The target, a helix-turn-helix protein from Flavobacteriales (possibly a single domain of it): MAIKNDKKKLNKTNALINKHLCNFIADKFLRVTKNQEGKSISQNQYSDMVGLSSSTISKLKSLEGYNIPISTIYNICRHEKYSLKVLFKEFEDKYGVDIPE

The starting design, a 92-residue minibinder: SKEEIKVYKEAIKQLEDMIKNADKDLKKIKDDEKLLKVLFNKIGDANAEADDRFEIADVAKKSIKKGNMKPFKEKLKEVKKKYEKLLKEELQ

Predicted starting complex, target first:
Amino acid sequence: MAIKNDKKKLNKTNALINKHLCNFIADKFLRVTKNQEGKSISQNQYSDMVGLSSSTISKLKSLEGYNIPISTIYNICRHEKYSLKVLFKEFEDKYGVDIPE
Amino acid sequence: SKEEIKVYKEAIKQLEDMIKNADKDLKKIKDDEKLLKVLFNKIGDANAEADDRFEIADVAKKSIKKGNMKPFKEKLKEVKKKYEKLLKEELQ
Repeated sequence: MAIKNDKKKLNKTNALINKHLCNFIADKFLRVTKNQEGKSISQNQYSDMVGLSSSTISKLKSLEGYNIPISTIYNICRHEKYSLKVLFKEFEDKYGVDIPE
Repeated sequence: SKEEIKVYKEAIKQLEDMIKNADKDLKKIKDDEKLLKVLFNKIGDANAEADDRFEIADVAKKSIKKGNMKPFKEKLKEVKKKYEKLLKEELQ
């Protein structure tokens, strides 16, 4: 009972992390997708530039998010010339209280 | 900036569309529960901030459960007003 409840609690925590992190990234970079010159481009063009499928970008933008790989976060941040350290600090500042310990 | 203006205008348009179709969407969901996913995909695809989209989704769930979309439409109008204010400020 207790072990099963602990795993169920962890699965809920993981789902919240995925939801909030994916949507945080989407809000920051994916509502208007741009090339490295700062010009608006299609989601398909953006996905090609960051090495992702357009369907992966759509999952990032969904309400539930998905279990995003760290390599995907890196590729987006590399394209955006954005520090991964800064991204996670901002994420924790905004959503840290929403994620159970 | 020009990009922020585009984001706010699209958010407002999406919120207006959801307000307009809310009662129709409820009727469709009662007939086919797969259409629940379609509504929640629309909420998720909106150009509003994640917090706004999460709140709209929570109110949508409660409104559908009660069979009354008035709280959902009221939340959408509230969020729309936020983005109308942001748009106005950005145009100045």

The site combines target helix residues, including Lys19, His20, Asn23, Asp27, Lys94 and Tyr95, with loops bearing Arg31, Val32, Lys34, Leu63 and Glu64. At the start, binder Phe40, Ile43, Phe54 and Ala57 gather around target Leu63. The binder's third helix runs past target Asn23 and Asp27, the loop before it meets target Arg31, and its first helix reaches target Lys34. All structures and effects on binding here are computational judgments from a predicted interface, not measurements.

Each candidate adds several swaps to the parent sequence, the best binder up to that point.

Modelling estimates that E3Q+G44L+N47D+A50I greatly diminishes binding. The candidate has no reliable placement, so its contacts cannot be read. Binder Gly44 and Ala50 lie close to the target, where branched side chains may not fit, and Asp47 could bring a negative charge near target Asp27.

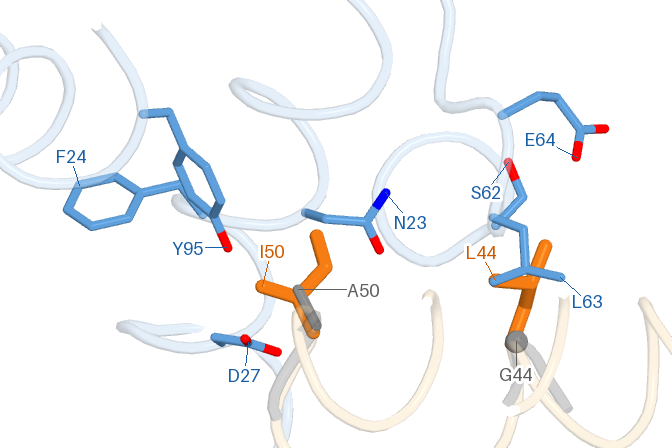
A50I and G44L overlaid on the parent pose near target Asn23, Asp27 and Leu63, with old side chains gray, new ones orange and target residues blue. Here and below, any dashes link polar atoms that lie close in one sampled model; only those that persist from model to model count as bonds in the text.

The N47Y+A48S+E49N+A57I variant is predicted to bind less strongly. Three swaps rewrite the binder loop facing target Asp27 and Arg31, while the fourth enlarges a side chain resting on target Leu63. Its docking is uncertain, and no single swap can be blamed.

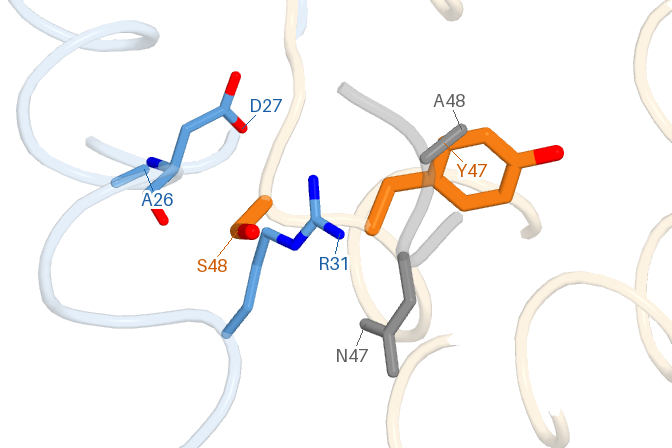
A48S and N47Y overlaid on the parent pose beside target Asp27 and Arg31.

With E3K+V7I+I43L+A50G, predicted binding weakens sharply, and no dependable complex emerges. Binder Lys3 puts a positive charge where glutamate lay against target Lys34. Gly50 removes the methyl group beside target Asn23 and may also loosen the start of the binder's third helix.

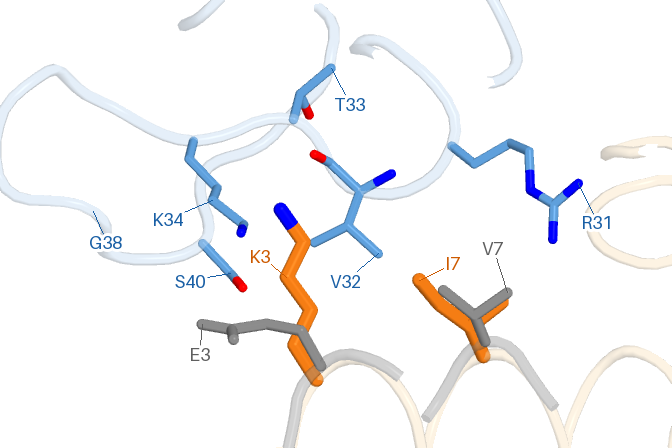
E3K and V7I overlaid on the parent pose near target Arg31, Val32 and Lys34.

Here is what N47S+E49L+A50S does to this binder: it greatly lowers predicted affinity. In the parent sequence, the backbones of Asn47 and Ala50 hydrogen-bond to target Arg31 and Asp27 respectively. The swaps may together disturb this stretch, but there is no trustworthy structure to show how.

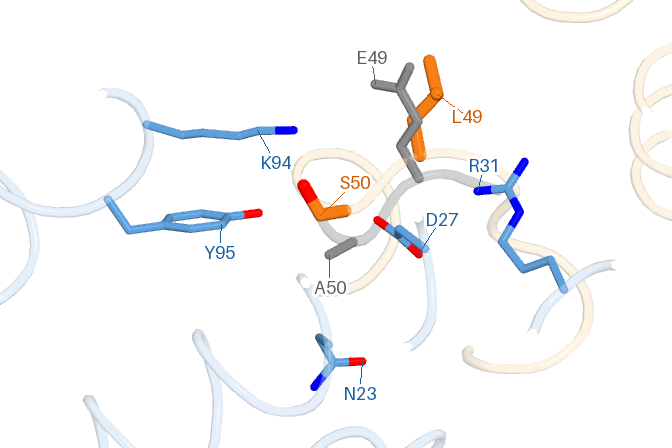
A50S and E49L overlaid on the parent pose near target Asn23, Asp27 and Arg31.

The E3D+E10Q+F40R+A50S variant is predicted to engage the target more strongly than the parent sequence does, and replaces it. Binder Arg40 keeps the contact phenylalanine made with target Leu63 and adds a salt bridge to neighboring Glu64; a long aliphatic stem with a charged tip suits that pair. Binder Ser50 retains alanine's contacts and adds a side-chain hydrogen bond to target Asp27. Binder Asp3 rests on target Val32 instead of Lys34, binder Gln10 makes no steady contact, and binder Arg53 gains a hydrogen bond to the backbone of target Lys61. The added polar bonds plausibly explain the gain. A50S was also in the previous candidate, so a poor combination need not condemn each of its swaps.

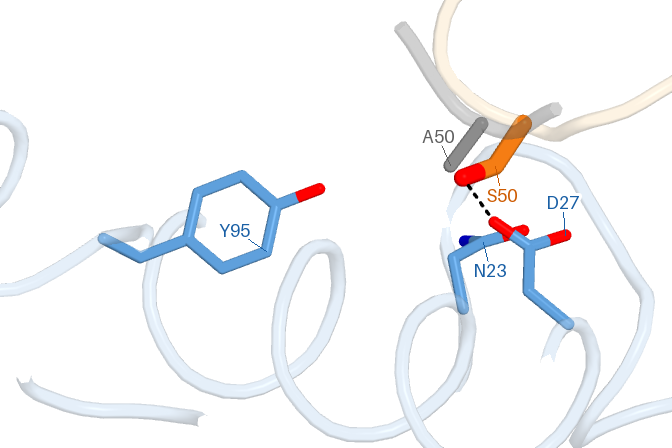
A50S with target Asn23, Asp27 and Tyr95.

Modelling estimates that A48R+E49K+S50A+F54I severely diminishes binding. No convincing arrangement is found. The candidate gives up the hydroxyl bonded to target Asp27 and the ring lying across target Lys19, His20, Asn23 and Leu63. It also places two positive charges near target Arg31, which may repel them.

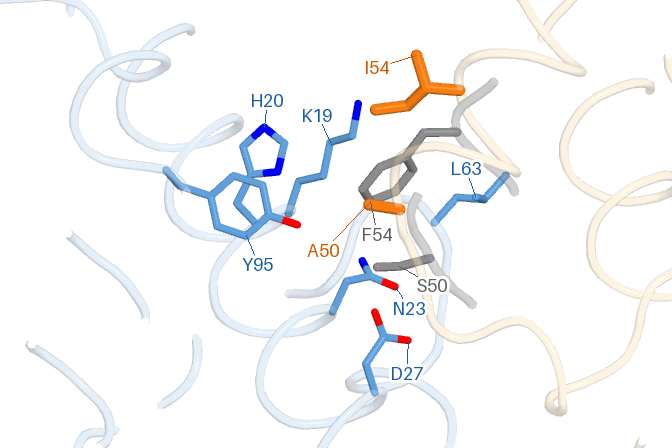
F54I and S50A overlaid on the parent pose near target His20, Asn23, Asp27 and Leu63.

The R40N+I43L+E49L variant is expected to bind about as strongly as the parent sequence, which is retained. Binder Asn40 replaces the salt bridge with hydrogen bonds to target Glu64 and the Leu63 backbone. Binder Leu43 covers target Leu63 as isoleucine did, while binder Leu49 finds no steady partner. Elsewhere, binder Ser50 loses its packing and backbone bond, and binder Asp51 bonds to target Asn23 but nears the like charge of target Asp27. Gains and losses appear to cancel.

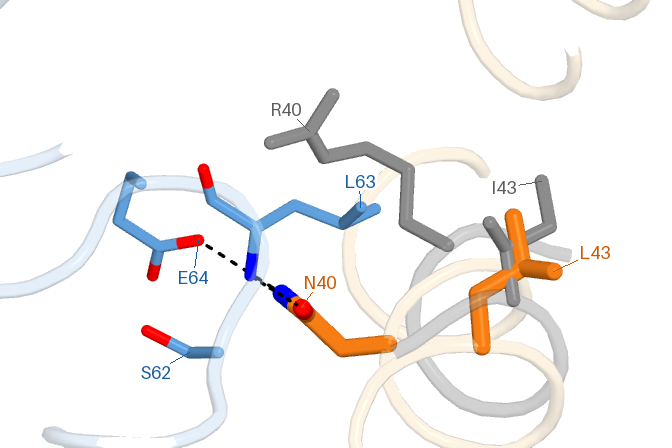
R40N and I43L near target Ser62, Leu63 and Glu64, with the old binder overlaid on the new pose.

With R40Q+G44N+E49R, computed binding weakens. Binder Gln40 still touches target Leu63 but loses the salt bridge to Glu64, and binder Arg49 sits near the positive charges of target Arg31 and Lys94. These electrostatic costs seem to outweigh the new packing from binder Asn44 and its hydrogen bond to the backbone of target Leu63.

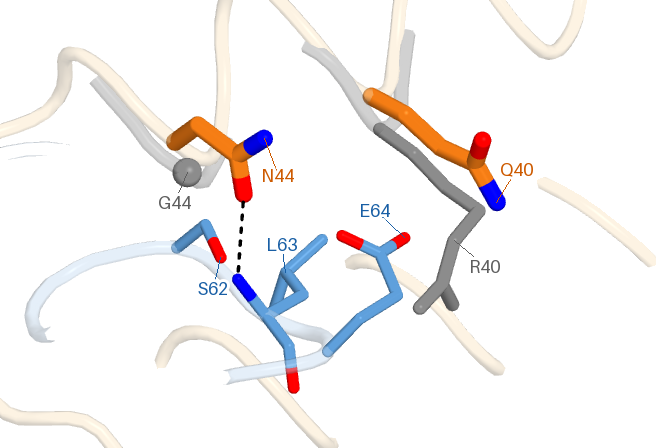
G44N and R40Q with target Ser62, Leu63 and Glu64.

The expected effect of D3H+R40K+D51A is lower affinity. Binder Lys40 preserves arginine's contacts, and binder His3 touches target Lys34 as well as Val32. The clearest loss is at binder position 51, where alanine cannot make aspartate's salt bridge to target Lys94 or its hydrogen bond to Tyr95. That is the likeliest cause, though it is not isolated.

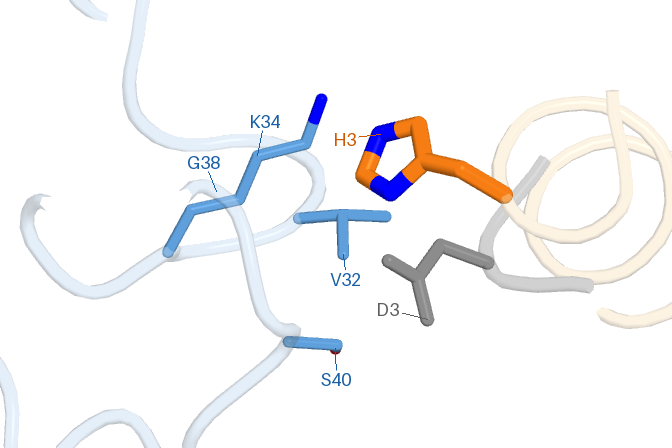
D3H with target Val32, Lys34 and Ser40.

The N41K+E55A+K85A variant is modelled as engaging the target more strongly, and becomes the parent sequence. None of these binder positions, on the second, third and fourth helices, has a steady target contact before or after, so contacts do not explain the gain. Alanine's helix preference or the shift in surface charge might contribute.

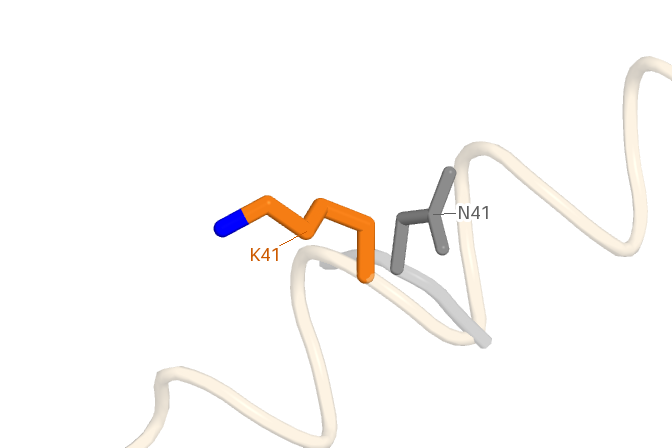
N41K, with no target residue near enough to draw.

Modelling estimates that I43R+N47T+E49A cuts binding heavily, leaving the binder without a settled position. Arginine introduces a charge where binder Ile43 made hydrophobic contact with target Leu63. Binder Asn47 was hydrogen-bonded to both the backbone and side chain of target Arg31, a geometry that beta-branched threonine may not support.

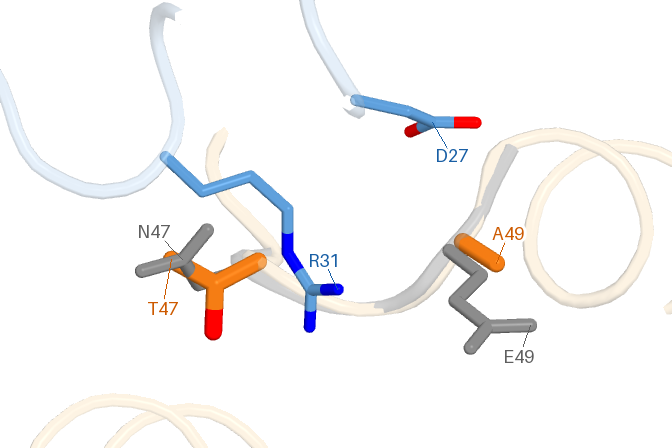
N47T and E49A overlaid on the parent pose beside target Asp27 and Arg31.

The R40S+N47Y+F54K variant is predicted to bind far less strongly. Its new contacts are uncertain, but it replaces three well-connected binder residues at once: Arg40, paired with target Glu64; Asn47, bonded to target Arg31; and Phe54, spread between target Lys19 and Leu63. Lysine at binder position 54 could also be repelled by target Lys19.

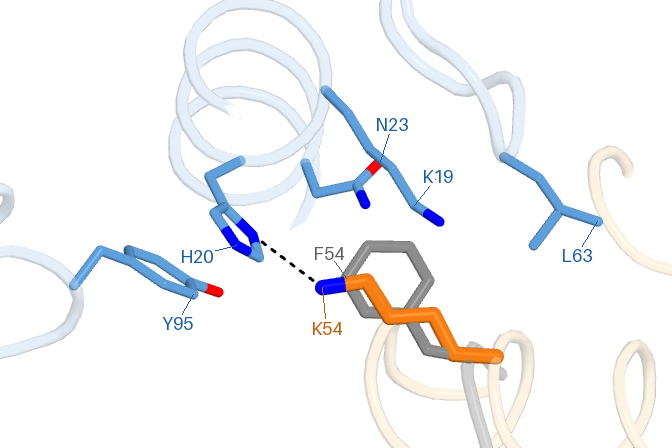
F54K with target Lys19, His20, Asn23 and Leu63.

With D3L+A48W+F54V, predicted binding falls steeply, and the complex is poorly defined. In the current parent sequence Asp3 forms a salt bridge with target Lys34, which leucine cannot do. Valine at binder position 54 offers neither the ring's reach nor a polar group for target Lys19 and Asn23, and tryptophan may crowd the binder loop.

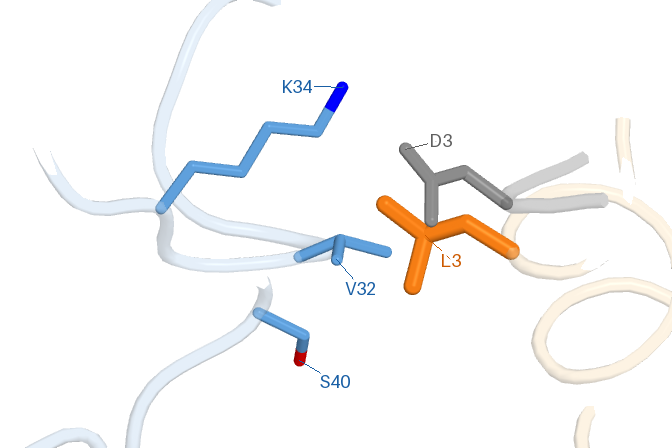
D3L with target Val32, Lys34 and Ser40.

Here is what V7F+N47Y+D51E does in the prediction: it lowers affinity. Binder Glu51 keeps aspartate's bonds to target Lys94 and Tyr95, and binder Phe7 settles against target Arg31. Binder Tyr47, however, loses asparagine's hydrogen bonds to that arginine and makes no steady contact in return, which suggests the loss arises in the loop.

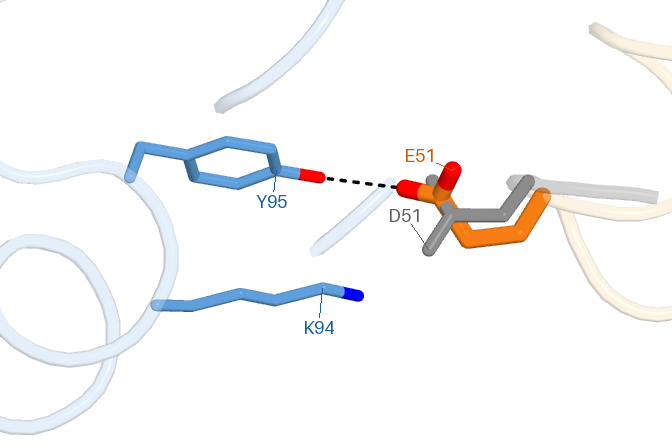
D51E with target Lys94 and Tyr95.

The V7A+A46T+E49Y variant is expected to engage the target more strongly than the parent sequence does, and all three swaps are carried forward. Where binder Glu49 only grazed target Asp27 and Arg31, Tyr49 lies against both and hydrogen-bonds to the arginine. A neutral ring with a hydroxyl can cover these opposite charges without repelling either. Binder Ala7 remains marginal and Thr46 has no steady contact, but binder Glu4 gains a salt bridge to target Arg31, perhaps because the smaller Ala7 leaves room. Fuller engagement of that arginine is a reasonable explanation for the improvement.

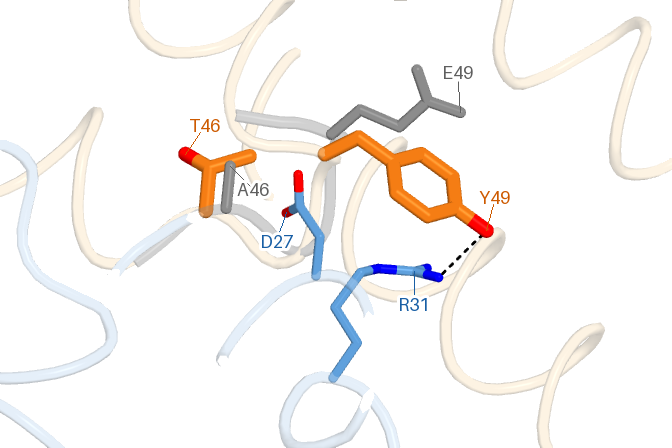
E49Y and A46T with target Asp27 and Arg31.

Modelling estimates that A7Q+N47Q+A48Y+S50L greatly reduces binding, and yields no credible docking. Every swap adds bulk near target Asp27 or Arg31. Leucine at binder position 50 also removes the hydroxyl bonded to that aspartate, so crowding and lost hydrogen bonds could both contribute.

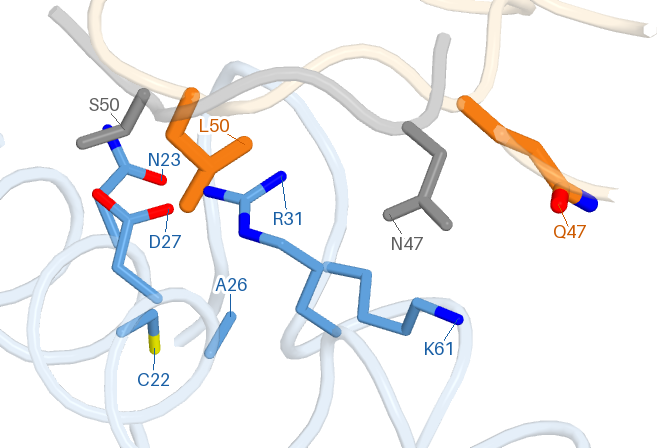
S50L and N47Q with target Asn23, Asp27, Arg31 and Lys61.

The D3E+E4Y+R40Q+S50A variant is expected to bind much less strongly. All four new side chains still touch the target, yet each drops a polar interaction. Binder positions 3 and 50 lose side-chain hydrogen bonds to target Ser40 and Asp27, while binder positions 4 and 40 lose salt bridges to target Arg31 and Glu64. Target Arg31 also loses its bond to binder Tyr49 and now has binder Arg53 close by. Packing alone seems a poor substitute for these pairings.

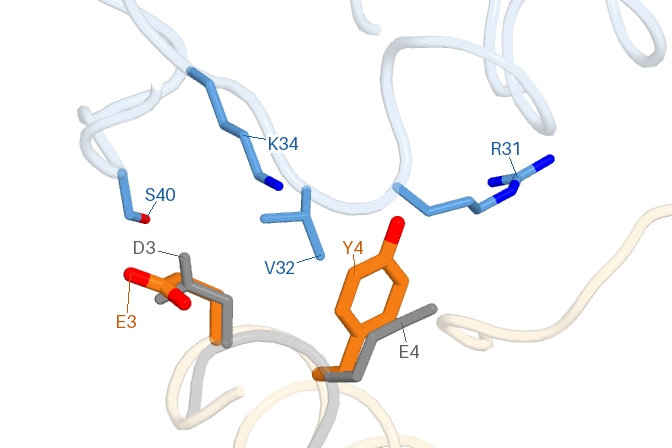
D3E and E4Y with target Arg31, Val32, Lys34 and Ser40.

With K6L+N47S+F54N, predicted binding holds roughly steady, and the parent sequence stays. Binder Ser47 preserves asparagine's hydrogen bonds to target Arg31, and binder Asn54 trades the ring's packing for hydrogen bonds to target Lys19 and Asn23. Binder Leu6 picks up target Val32 as binder Asp3 shifts to target Lys34. Binder Arg53 exchanges its bond to target Asn23 for a salt bridge to Asp27. In this company, polar contacts can apparently stand in for the aromatic ring.

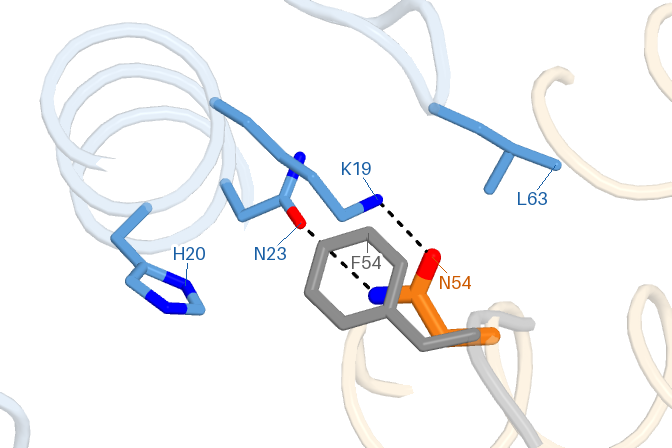
F54N with target Lys19, His20, Asn23 and Leu63.

The computed effect of Y8I+R53I+F54Y is a large drop in affinity. Isoleucine cannot reproduce binder Arg53's hydrogen bonds to target Asn23 and the Lys61 backbone, and the added hydroxyl at binder position 54 may fit poorly. Binder Tyr8 only brushed target Arg31, though it might support the fold. Without a reliable complex, these possibilities remain open.

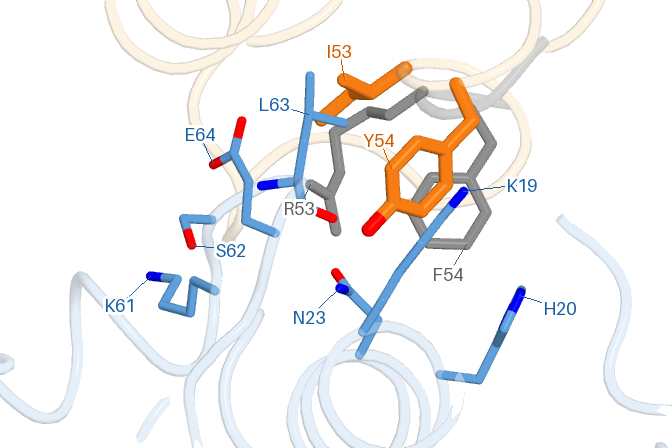
F54Y and R53I overlaid on the parent pose near target Lys19, Asn23, Lys61 and Leu63.

The best design overall carries E3D+V7A+E10Q+F40R+N41K+A46T+E49Y+A50S+E55A+K85A. It is predicted to bind far better than the starting design, through a confidently modelled interface.

Its sequence: SKDEIKAYKQAIKQLEDMIKNADKDLKKIKDDEKLLKVLRKKIGDTNAYSDDRFAIADVAKKSIKKGNMKPFKEKLKEVKKKYEALLKEELQ

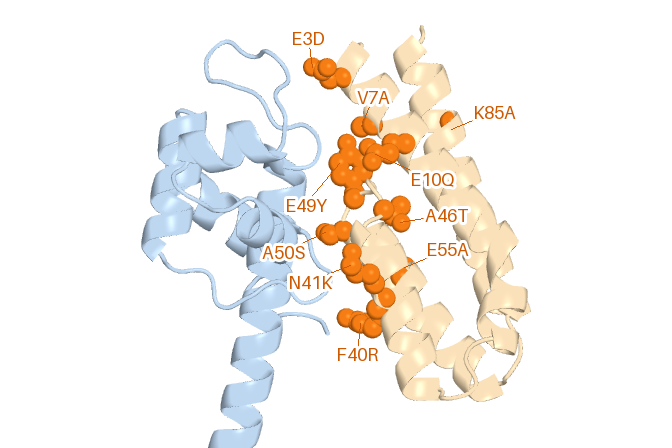
The whole final complex, with the target pale blue, the binder pale orange and side chains that differ from the start as orange spheres.

The predictions favor a binder that covers target Leu63 and pairs with the polar residues across the site. Around that leucine, they favor isoleucine or leucine at binder position 43, and a residue at 40 that also bonds to target Glu64: arginine is the one retained, although lysine and asparagine reach it too. Binder position 54 suits phenylalanine, with hydrogen-bonding asparagine tolerated in one combination.

Along the target helices, the preferred binder residues are a small hydrogen-bond donor, Ser50, for target Asp27; an acid at 51 for target Lys94; and Arg53 for target Asn23 and the Lys61 backbone. Target Arg31 is best served by binder Glu4, Tyr49 and a compact polar residue at 47, preferably asparagine, as serine holds up in only one of two settings. Binder Asp3 meets target Val32 and Ser40. Positions outside the interface also deserve attention, since one predicted gain comes entirely from them.

The predictions argue against tyrosine at binder position 47, bulky residues at 48 or 50, positive charge at 49, and isoleucine, valine, lysine or tyrosine at 54. Each warning rests on candidates with several swaps, so none is established alone. More broadly, they disfavor giving up a salt bridge or hydrogen bond for a side chain that merely touches the target.